Engineer: What surface does this nanobody cover on its target, a carboxypeptidase regulatory-like domain-containing protein from Pseudomonadota?

The target: MPQIILMQPGQPVADFGVIGTKITVAGAMVDAADHQSDSGQIVEIRHNGATAQVGGDGAYLAIIEIPPAQYSDAVYGGEGEPDTPAQRLPLDPNTLVITLWPTA

The starting nanobody: ELQLVESGGGLVQAGGSLTVSCAASGDTSRIRWMGWSRQAPGKERELVAEIFGNGSIIYADTVKGRFTISRDNAKNTLYLQMNSLKPEDTAMYYCAAVPRSDGPVLPAHWGQGTQVTVSG

Co-folded model of the target and the binder:
């Protein structure tokens, strides 16, 4: 499970859920795996008037920190190209950090 | 325990500049991220700027281009340079930080704030 940061514990936060790497905040859905790159990424969930959305303007509901992609070690049986090249590993949901801002 | 102390607030004329600082002490060895928030009278506390552990920076739309966040990791000090100040920037400015911990849910740590007042 992602680690949760509460900016102000005890204050109400947006309704949110996590299933694997898929994060839902106030109805806006983000698959963190789709956003991961070779550098770290920050995804903002904002409330613009009537709806929550990824990015845009408005009040912050959540900020999602996504770590850089990780790779397996290459496996060599001899010189030259590896027998098993380094491969991009699946995003581990336990490496995600979700910061929640108060809604009120 | 992590402690945060803000300083550098004061009265400034519209269009002026001011730098506020946040000194972190105590359990500072593994601060995950630090940031600035502000609260004007009668308003909710809002994000101003945040520096993440990977060096990424977020600014609120209302301060982009005018404010610059920076962090001196050797001194465990966070700065906010504020230029082109406007009366609507008047607020108590709070420093926030989160140290690394094993818990599934962590609270942010907050300082007591430093008042910035911009007169028009």
């Amino acid at each position: 499970m992602p680690q949760i940061i509460l900016m102000q514990p005890g204050q109400p936060v947006a309704d949110f859920g996590v299933i694997g790497t898929k994060i839902t905040v106030a109805g806006a859905m983000v698959d963190a795996a789709d956003h991961q790159s070779d550098s770290g990424q920050i995804v903002e969930i904002r409330h613009n008037g009537a709806t929550a959305q990824v990015g845009g303007d408005g009040a912050y509901l959540a900020i999602i920190e996504i770590p850089p992609a990780q790779y397996s070690d290459a496996v060599y049986g001899g010189e030259g190209e590896p027998d098993t090249p380094a491969q991009r590993l699946p995003l581990d949901p336990n490496t995600l950090v979700i910061t929640l801002w108060p809604t009120a | 325990e992590l402690q945060l102390v803000e300083s550098g607030g004061g009265l400034v004329q519209a269009g002026g500049s001011l730098t506020v600082s946040c000194a972190a002490s105590g359990d500072t060895s593994r601060i995950r991220w630090m940031g600035w928030s502000r609260q004007a009278p009668g308003k909710e506390r809002e994000l101003v700027a945040e520096i993440f552990g990977n060096g990424s920076i977020i600014y609120a739309d209302t301060v982009k281009g005018r404010f610059t966040i920076s962090r001196d990791n050797a001194k465990n000090t966070l700065y906010l340079q504020m230029n082109s100040l406007k009366p609507e920037d008047t607020a108590m400015y709070y420093c926030a930080a989160v140290p690394r911990s094993d818990g599934p849910v962590l609270p942010a740590h907050w300082g007591q704030g430093t008042q910035v007042t911009v007169s028009g």

Analyst: Mostly strands, with exposed hydrophobic side chains among polar and charged ones. The binder's CDR3 pairs backbone to backbone with target Ile4 and Leu6. Numbering is sequential along each chain, with no antibody scheme. All structures and effects on binding here are computed, so treat them as plausible estimates rather than measurements.

Engineer: Binder Arg32, in CDR1, hydrogen-bonds to target Gln3 and touches Val97. What does R32N do?

Analyst: It is predicted to weaken binding greatly. No reliable placement of the binder emerges, so contacts cannot explain why.

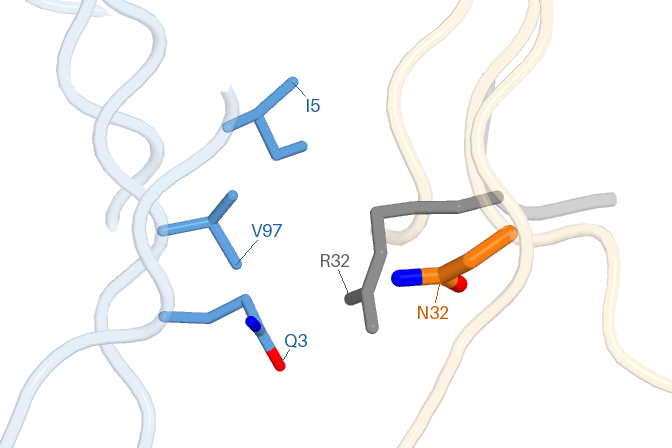
R32N near target Gln3, Ile5 and Val97, with the old side chain gray, the new one orange and target residues blue. In every panel, a dashed line is a polar contact in that particular model; some don't hold up in repeat predictions, and the text doesn't count them.

Engineer: And G103S with A108V, in CDR3? Gly103's backbone bonds to target Gln3, while Ala108 pairs with target Leu6 and touches Met7.

Analyst: This design comes out ahead in the prediction, and both changes are kept. Ser103 retains the bond. Val108 loses the pairing but still meets target Met7, and binder Arg32 and Trp33 gain contacts with target Glu65. Valine may cover the methionine better, though neither change is isolated.

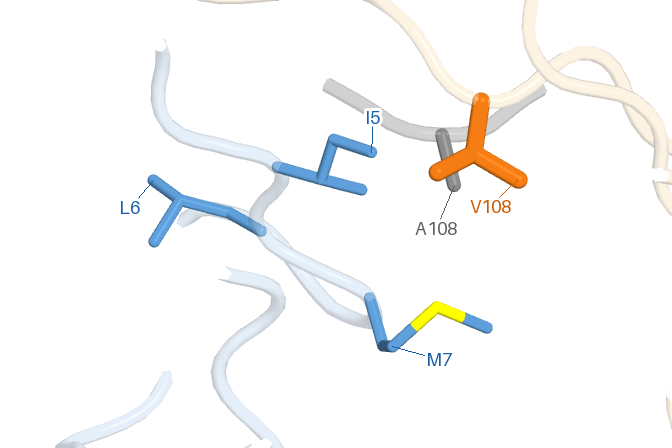
A108V beside target Ile5, Leu6 and Met7.

Engineer: In CDR2, Phe52 lies against target Ile42, Ile63 and Glu65, and Ile58 against target Tyr60 and Ile63. What about F52I with I58L?

Analyst: Predicted binding is much weaker than for the best design so far. Ile52 loses target Ile63, and Leu58 loses target Tyr60. The pair probably covers this hydrophobic patch less fully.

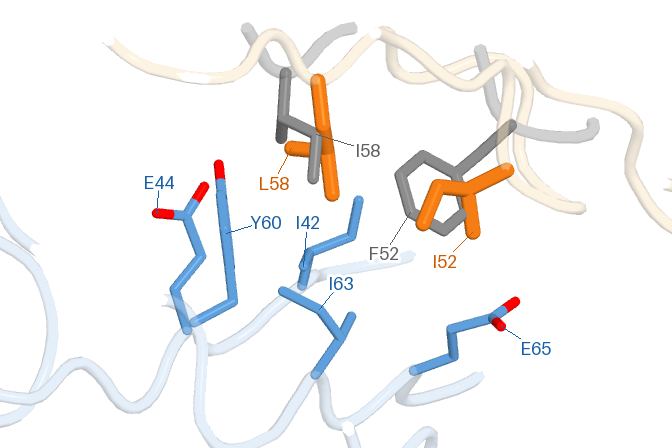
F52I and I58L among target Ile42, Tyr60, Ile63 and Glu65.

Engineer: P104S with L106T? Both original residues pair with the backbone of target Ile4, and Leu106 also touches target Gln3 and Ile5.

Analyst: They are predicted to impair binding severely. Backbone pairing survives, even extending to target Leu6, but Thr106 lacks leucine's packing. Losing that cover, proline's rigidity, or both could be responsible.

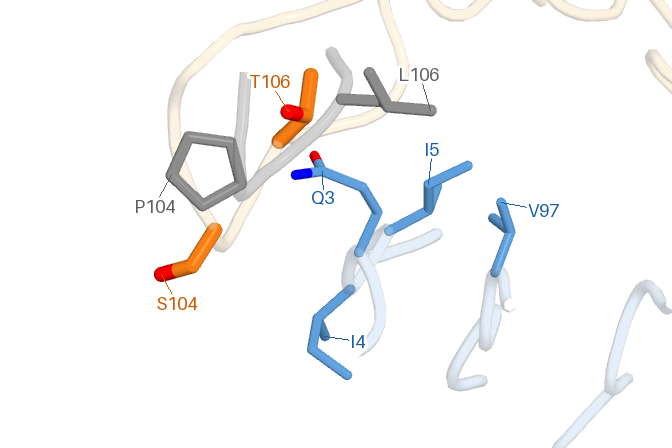
P104S and L106T along target Gln3, Ile4 and Ile5.

Engineer: Arg32 now forms a salt bridge with target Glu65 and touches Val97, while binder Asp102 grazes target Gln3. How do R32L and D102G fare?

Analyst: They come out far behind in the prediction. Leu32 only brushes target Gln3 and Ile5, and Gly102 has no lasting contact. The lost bridge or a floppier CDR3 might matter; this pair cannot separate them.

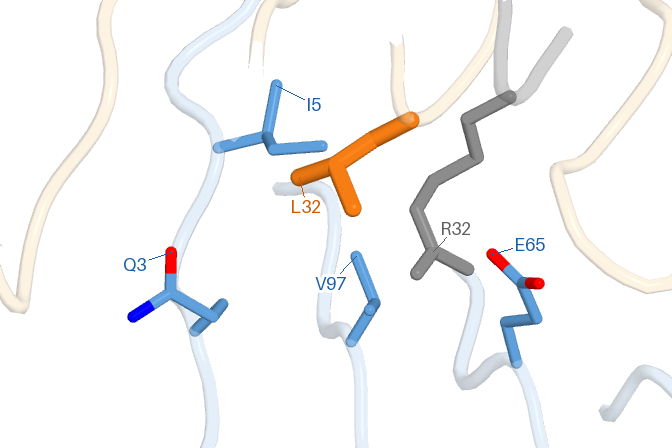
R32L near target Gln3, Ile5, Glu65 and Val97.

Engineer: What of V105L with L106Y? Val105 skims target Ile4, and Leu106 sits against target Gln3 and Ile5.

Analyst: Predicted binding diminishes sharply, and the binder has no dependable placement. Tyrosine may be too bulky beside the paired strand, but that is conjecture.

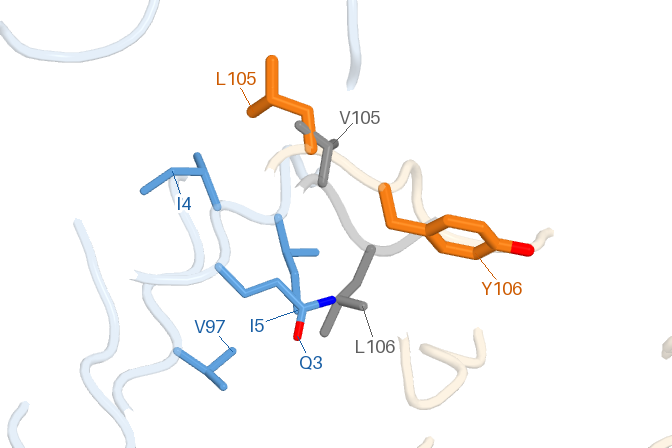
V105L and L106Y by target Gln3, Ile4 and Ile5.

Engineer: Pro99, in CDR3, makes no consistent target contact. What happens with P99L?

Analyst: It is predicted to improve binding and is carried forward. Leu99 makes no consistent contact either, so the interface does not explain the gain. Perhaps removing proline lets the loop settle better.

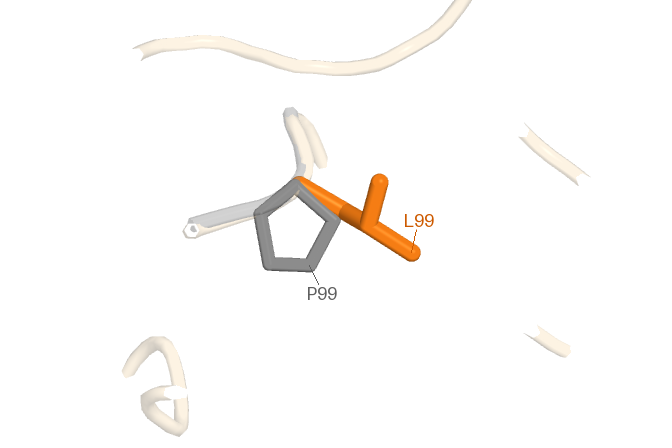
P99L, with no target residue close enough to draw.

Engineer: And E50M with S103I? Glu50, in CDR2, touches target Trp101, and Ser103's backbone bonds to target Gln3.

Analyst: Together they are predicted to boost binding, making this the best design so far. Met50 touches target Trp101 and Ile63, which binder Ile58 releases, and Ile103 keeps the backbone bond. Methionine plausibly suits this hydrophobic patch better than a charged glutamate, though the gain belongs to the pair.

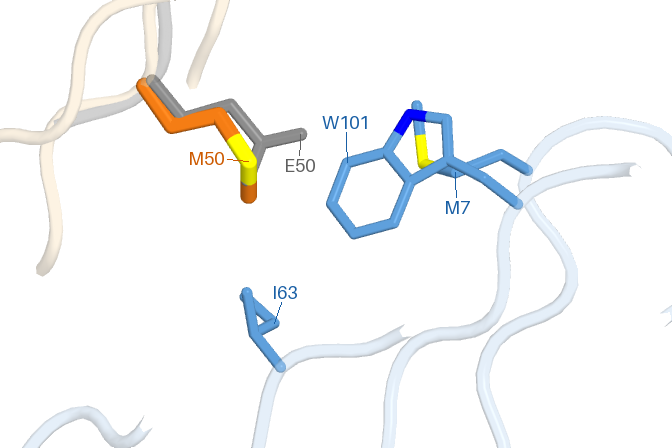
E50M beside target Met7, Ile63 and Trp101.

Engineer: Binder Tyr59 makes a backbone hydrogen bond to target Tyr60, and binder Val98 rests on target Ile5. What do Y59F and V98M do?

Analyst: The prediction puts them far behind. Phe59 loses the bond, Met98 still meets target Ile5, and binder Met50 loses target Ile63. A longer side chain at 98 might shift the fit, but either change could be responsible.

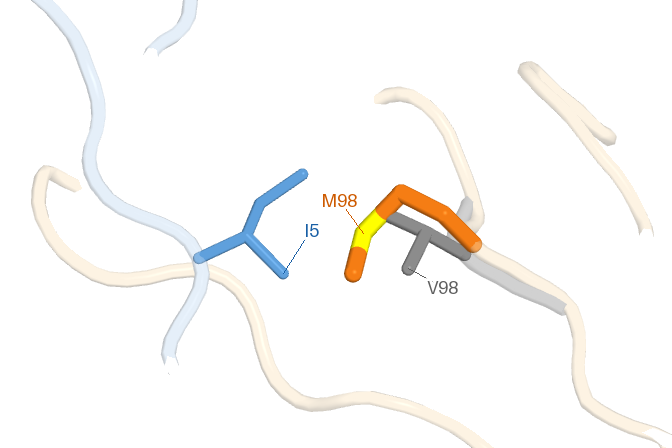
V98M next to target Ile5.

Engineer: How about I58V alone? Ile58 currently touches target Tyr60.

Analyst: Predicted binding is about the same, so isoleucine stays. Val58 meets target Glu44 and Ile63 instead, apparently an even trade.

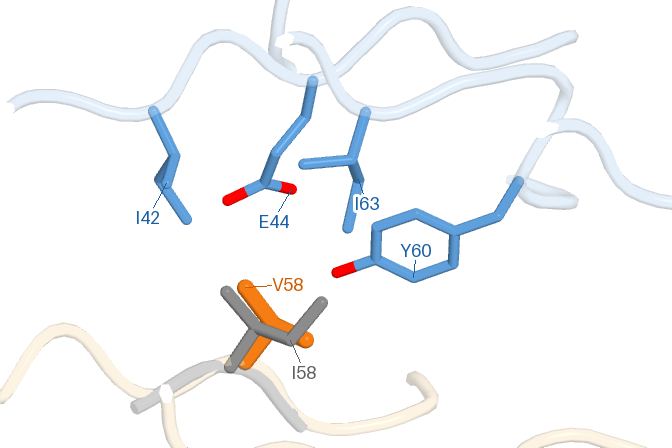
I58V among target Ile42, Glu44, Tyr60 and Ile63.

Engineer: N54S with S101V? Asn54 hydrogen-bonds to the backbone of target Gly40, and binder Ser101 uses its own backbone to bond to target Gln3.

Analyst: They come out level in the prediction and are not kept. Ser54 rests against target Gly40, and Val101 preserves the backbone bond, which presumably needs no serine side chain.

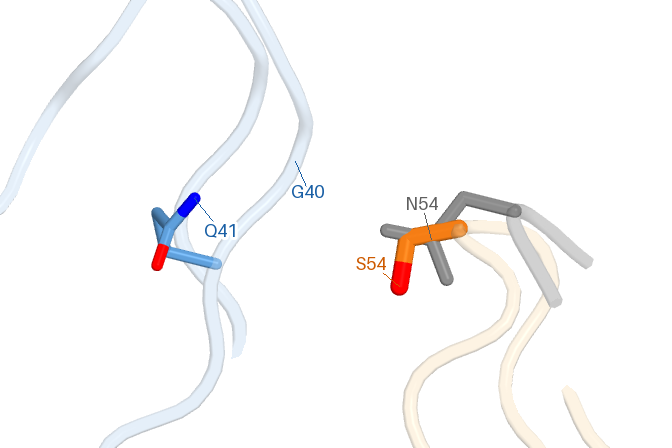
N54S near target Gly40 and Gln41.

Engineer: What about V98S, where the valine rests on target Ile5?

Analyst: That is predicted to weaken binding. Ser98 hardly reaches the isoleucine, suggesting that a small polar group cannot replace valine's hydrophobic contact.

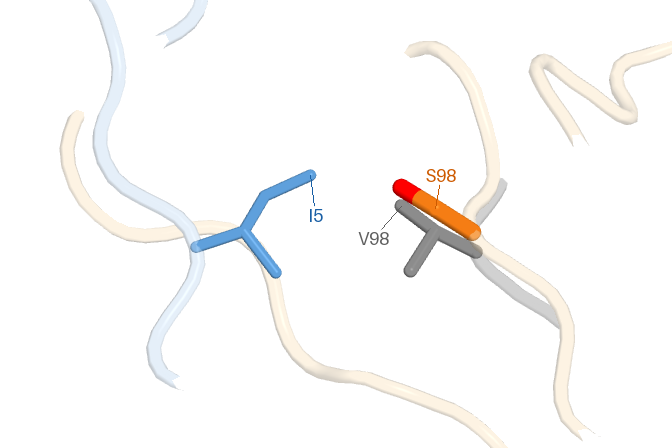
V98S next to target Ile5.

Engineer: And F52M with D102S? Phe52 covers target Ile42, Ile63 and Glu65, while Asp102 grazes target Gln3.

Analyst: Predicted binding hardly moves, and neither is adopted. Both new residues keep those contacts. Flexible methionine may span the patch as phenylalanine does, where the shorter, branched isoleucine did not.

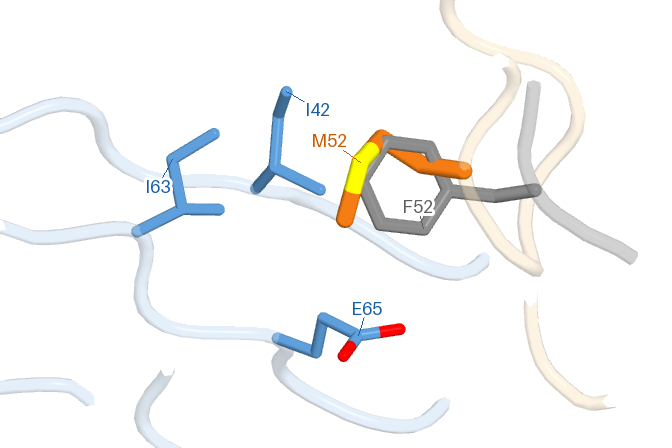
F52M against target Ile42, Ile63 and Glu65.

Engineer: Binder Ile58 touches target Tyr60, and Ile103's backbone bonds to target Gln3. What do I58L and I103S give?

Analyst: Roughly a tie in the prediction, so both isoleucines remain. Leu58 reaches target Glu44, Tyr60 and Ile63, and Ser103 keeps the bond. This hints that F52I drove the loss in its earlier pair, and E50M the gain in its own, without isolating either.

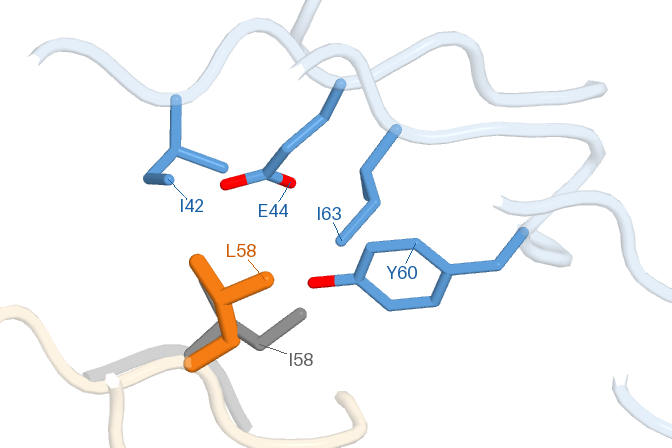
I58L among target Glu44, Tyr60 and Ile63.

Engineer: What about R32L alone? Arg32 still bridges to target Glu65 and touches Val97.

Analyst: Predicted binding is essentially unchanged, and arginine stays. Leu32 lies against both target residues, so the salt bridge looks dispensable when packing remains. That casts suspicion on D102G in the earlier pair, although the surrounding design differed.

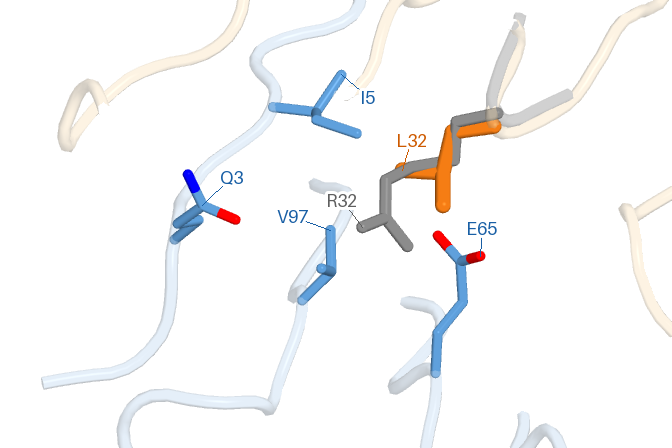
R32L beside target Glu65 and Val97.

Engineer: M50W with S101L? Met50 touches target Ile63 and Trp101, and binder Ser101 has its backbone bond to target Gln3.

Analyst: This design is predicted to diminish binding. Trp50 additionally reaches target Met7 and Thr99, and Leu101 keeps its bond, but binder Asn54 and Tyr59 lose theirs. The large ring may displace CDR2, though S101L could contribute.

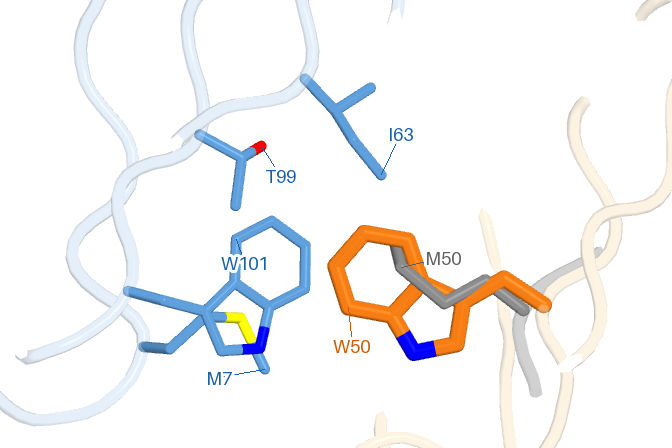
M50W among target Met7, Ile63, Thr99 and Trp101.

Engineer: Which design is best overall?

Analyst: The one carrying E50M, P99L, G103I and A108V. Together they are predicted to strengthen binding greatly over the start, with a confidently modelled interface.

Its sequence: ELQLVESGGGLVQAGGSLTVSCAASGDTSRIRWMGWSRQAPGKERELVAMIFGNGSIIYADTVKGRFTISRDNAKNTLYLQMNSLKPEDTAMYYCAAVLRSDIPVLPVHWGQGTQVTVSG

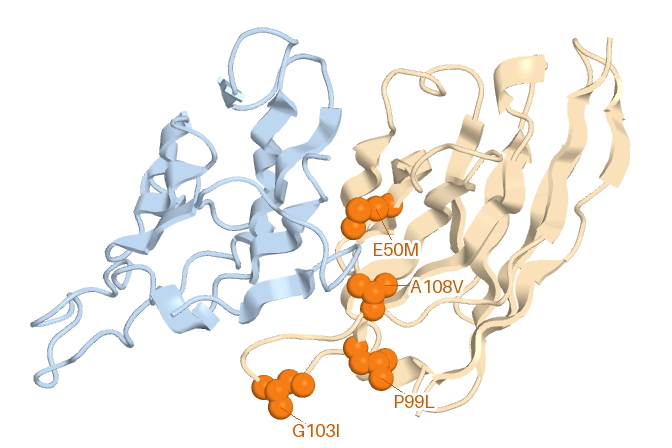
The whole final complex, target pale blue and binder pale orange, with side chains that differ from the start as orange spheres.

Engineer: So what does this target want from a binder?

Analyst: The predictions favor a CDR3 whose backbone bonds to target Gln3 and Ile4, supported by hydrophobic side chains: binder Val98 and Leu106 on target Ile5, and binder Val108 on target Met7. Leucine is preferred to proline at binder position 99. Over target Ile42, Ile63 and Trp101, they favor methionine at binder position 50 and phenylalanine or methionine at 52. Binder position 32 accepts arginine or leucine, and 58 accepts isoleucine, valine or leucine.

They argue against asparagine at 32 and serine at 98. Less certainly, since these came in pairs, they also disfavor tryptophan at 50, isoleucine at 52, methionine at 98, glycine at 102, and disturbing the binder's stretch from Pro104 to Leu106.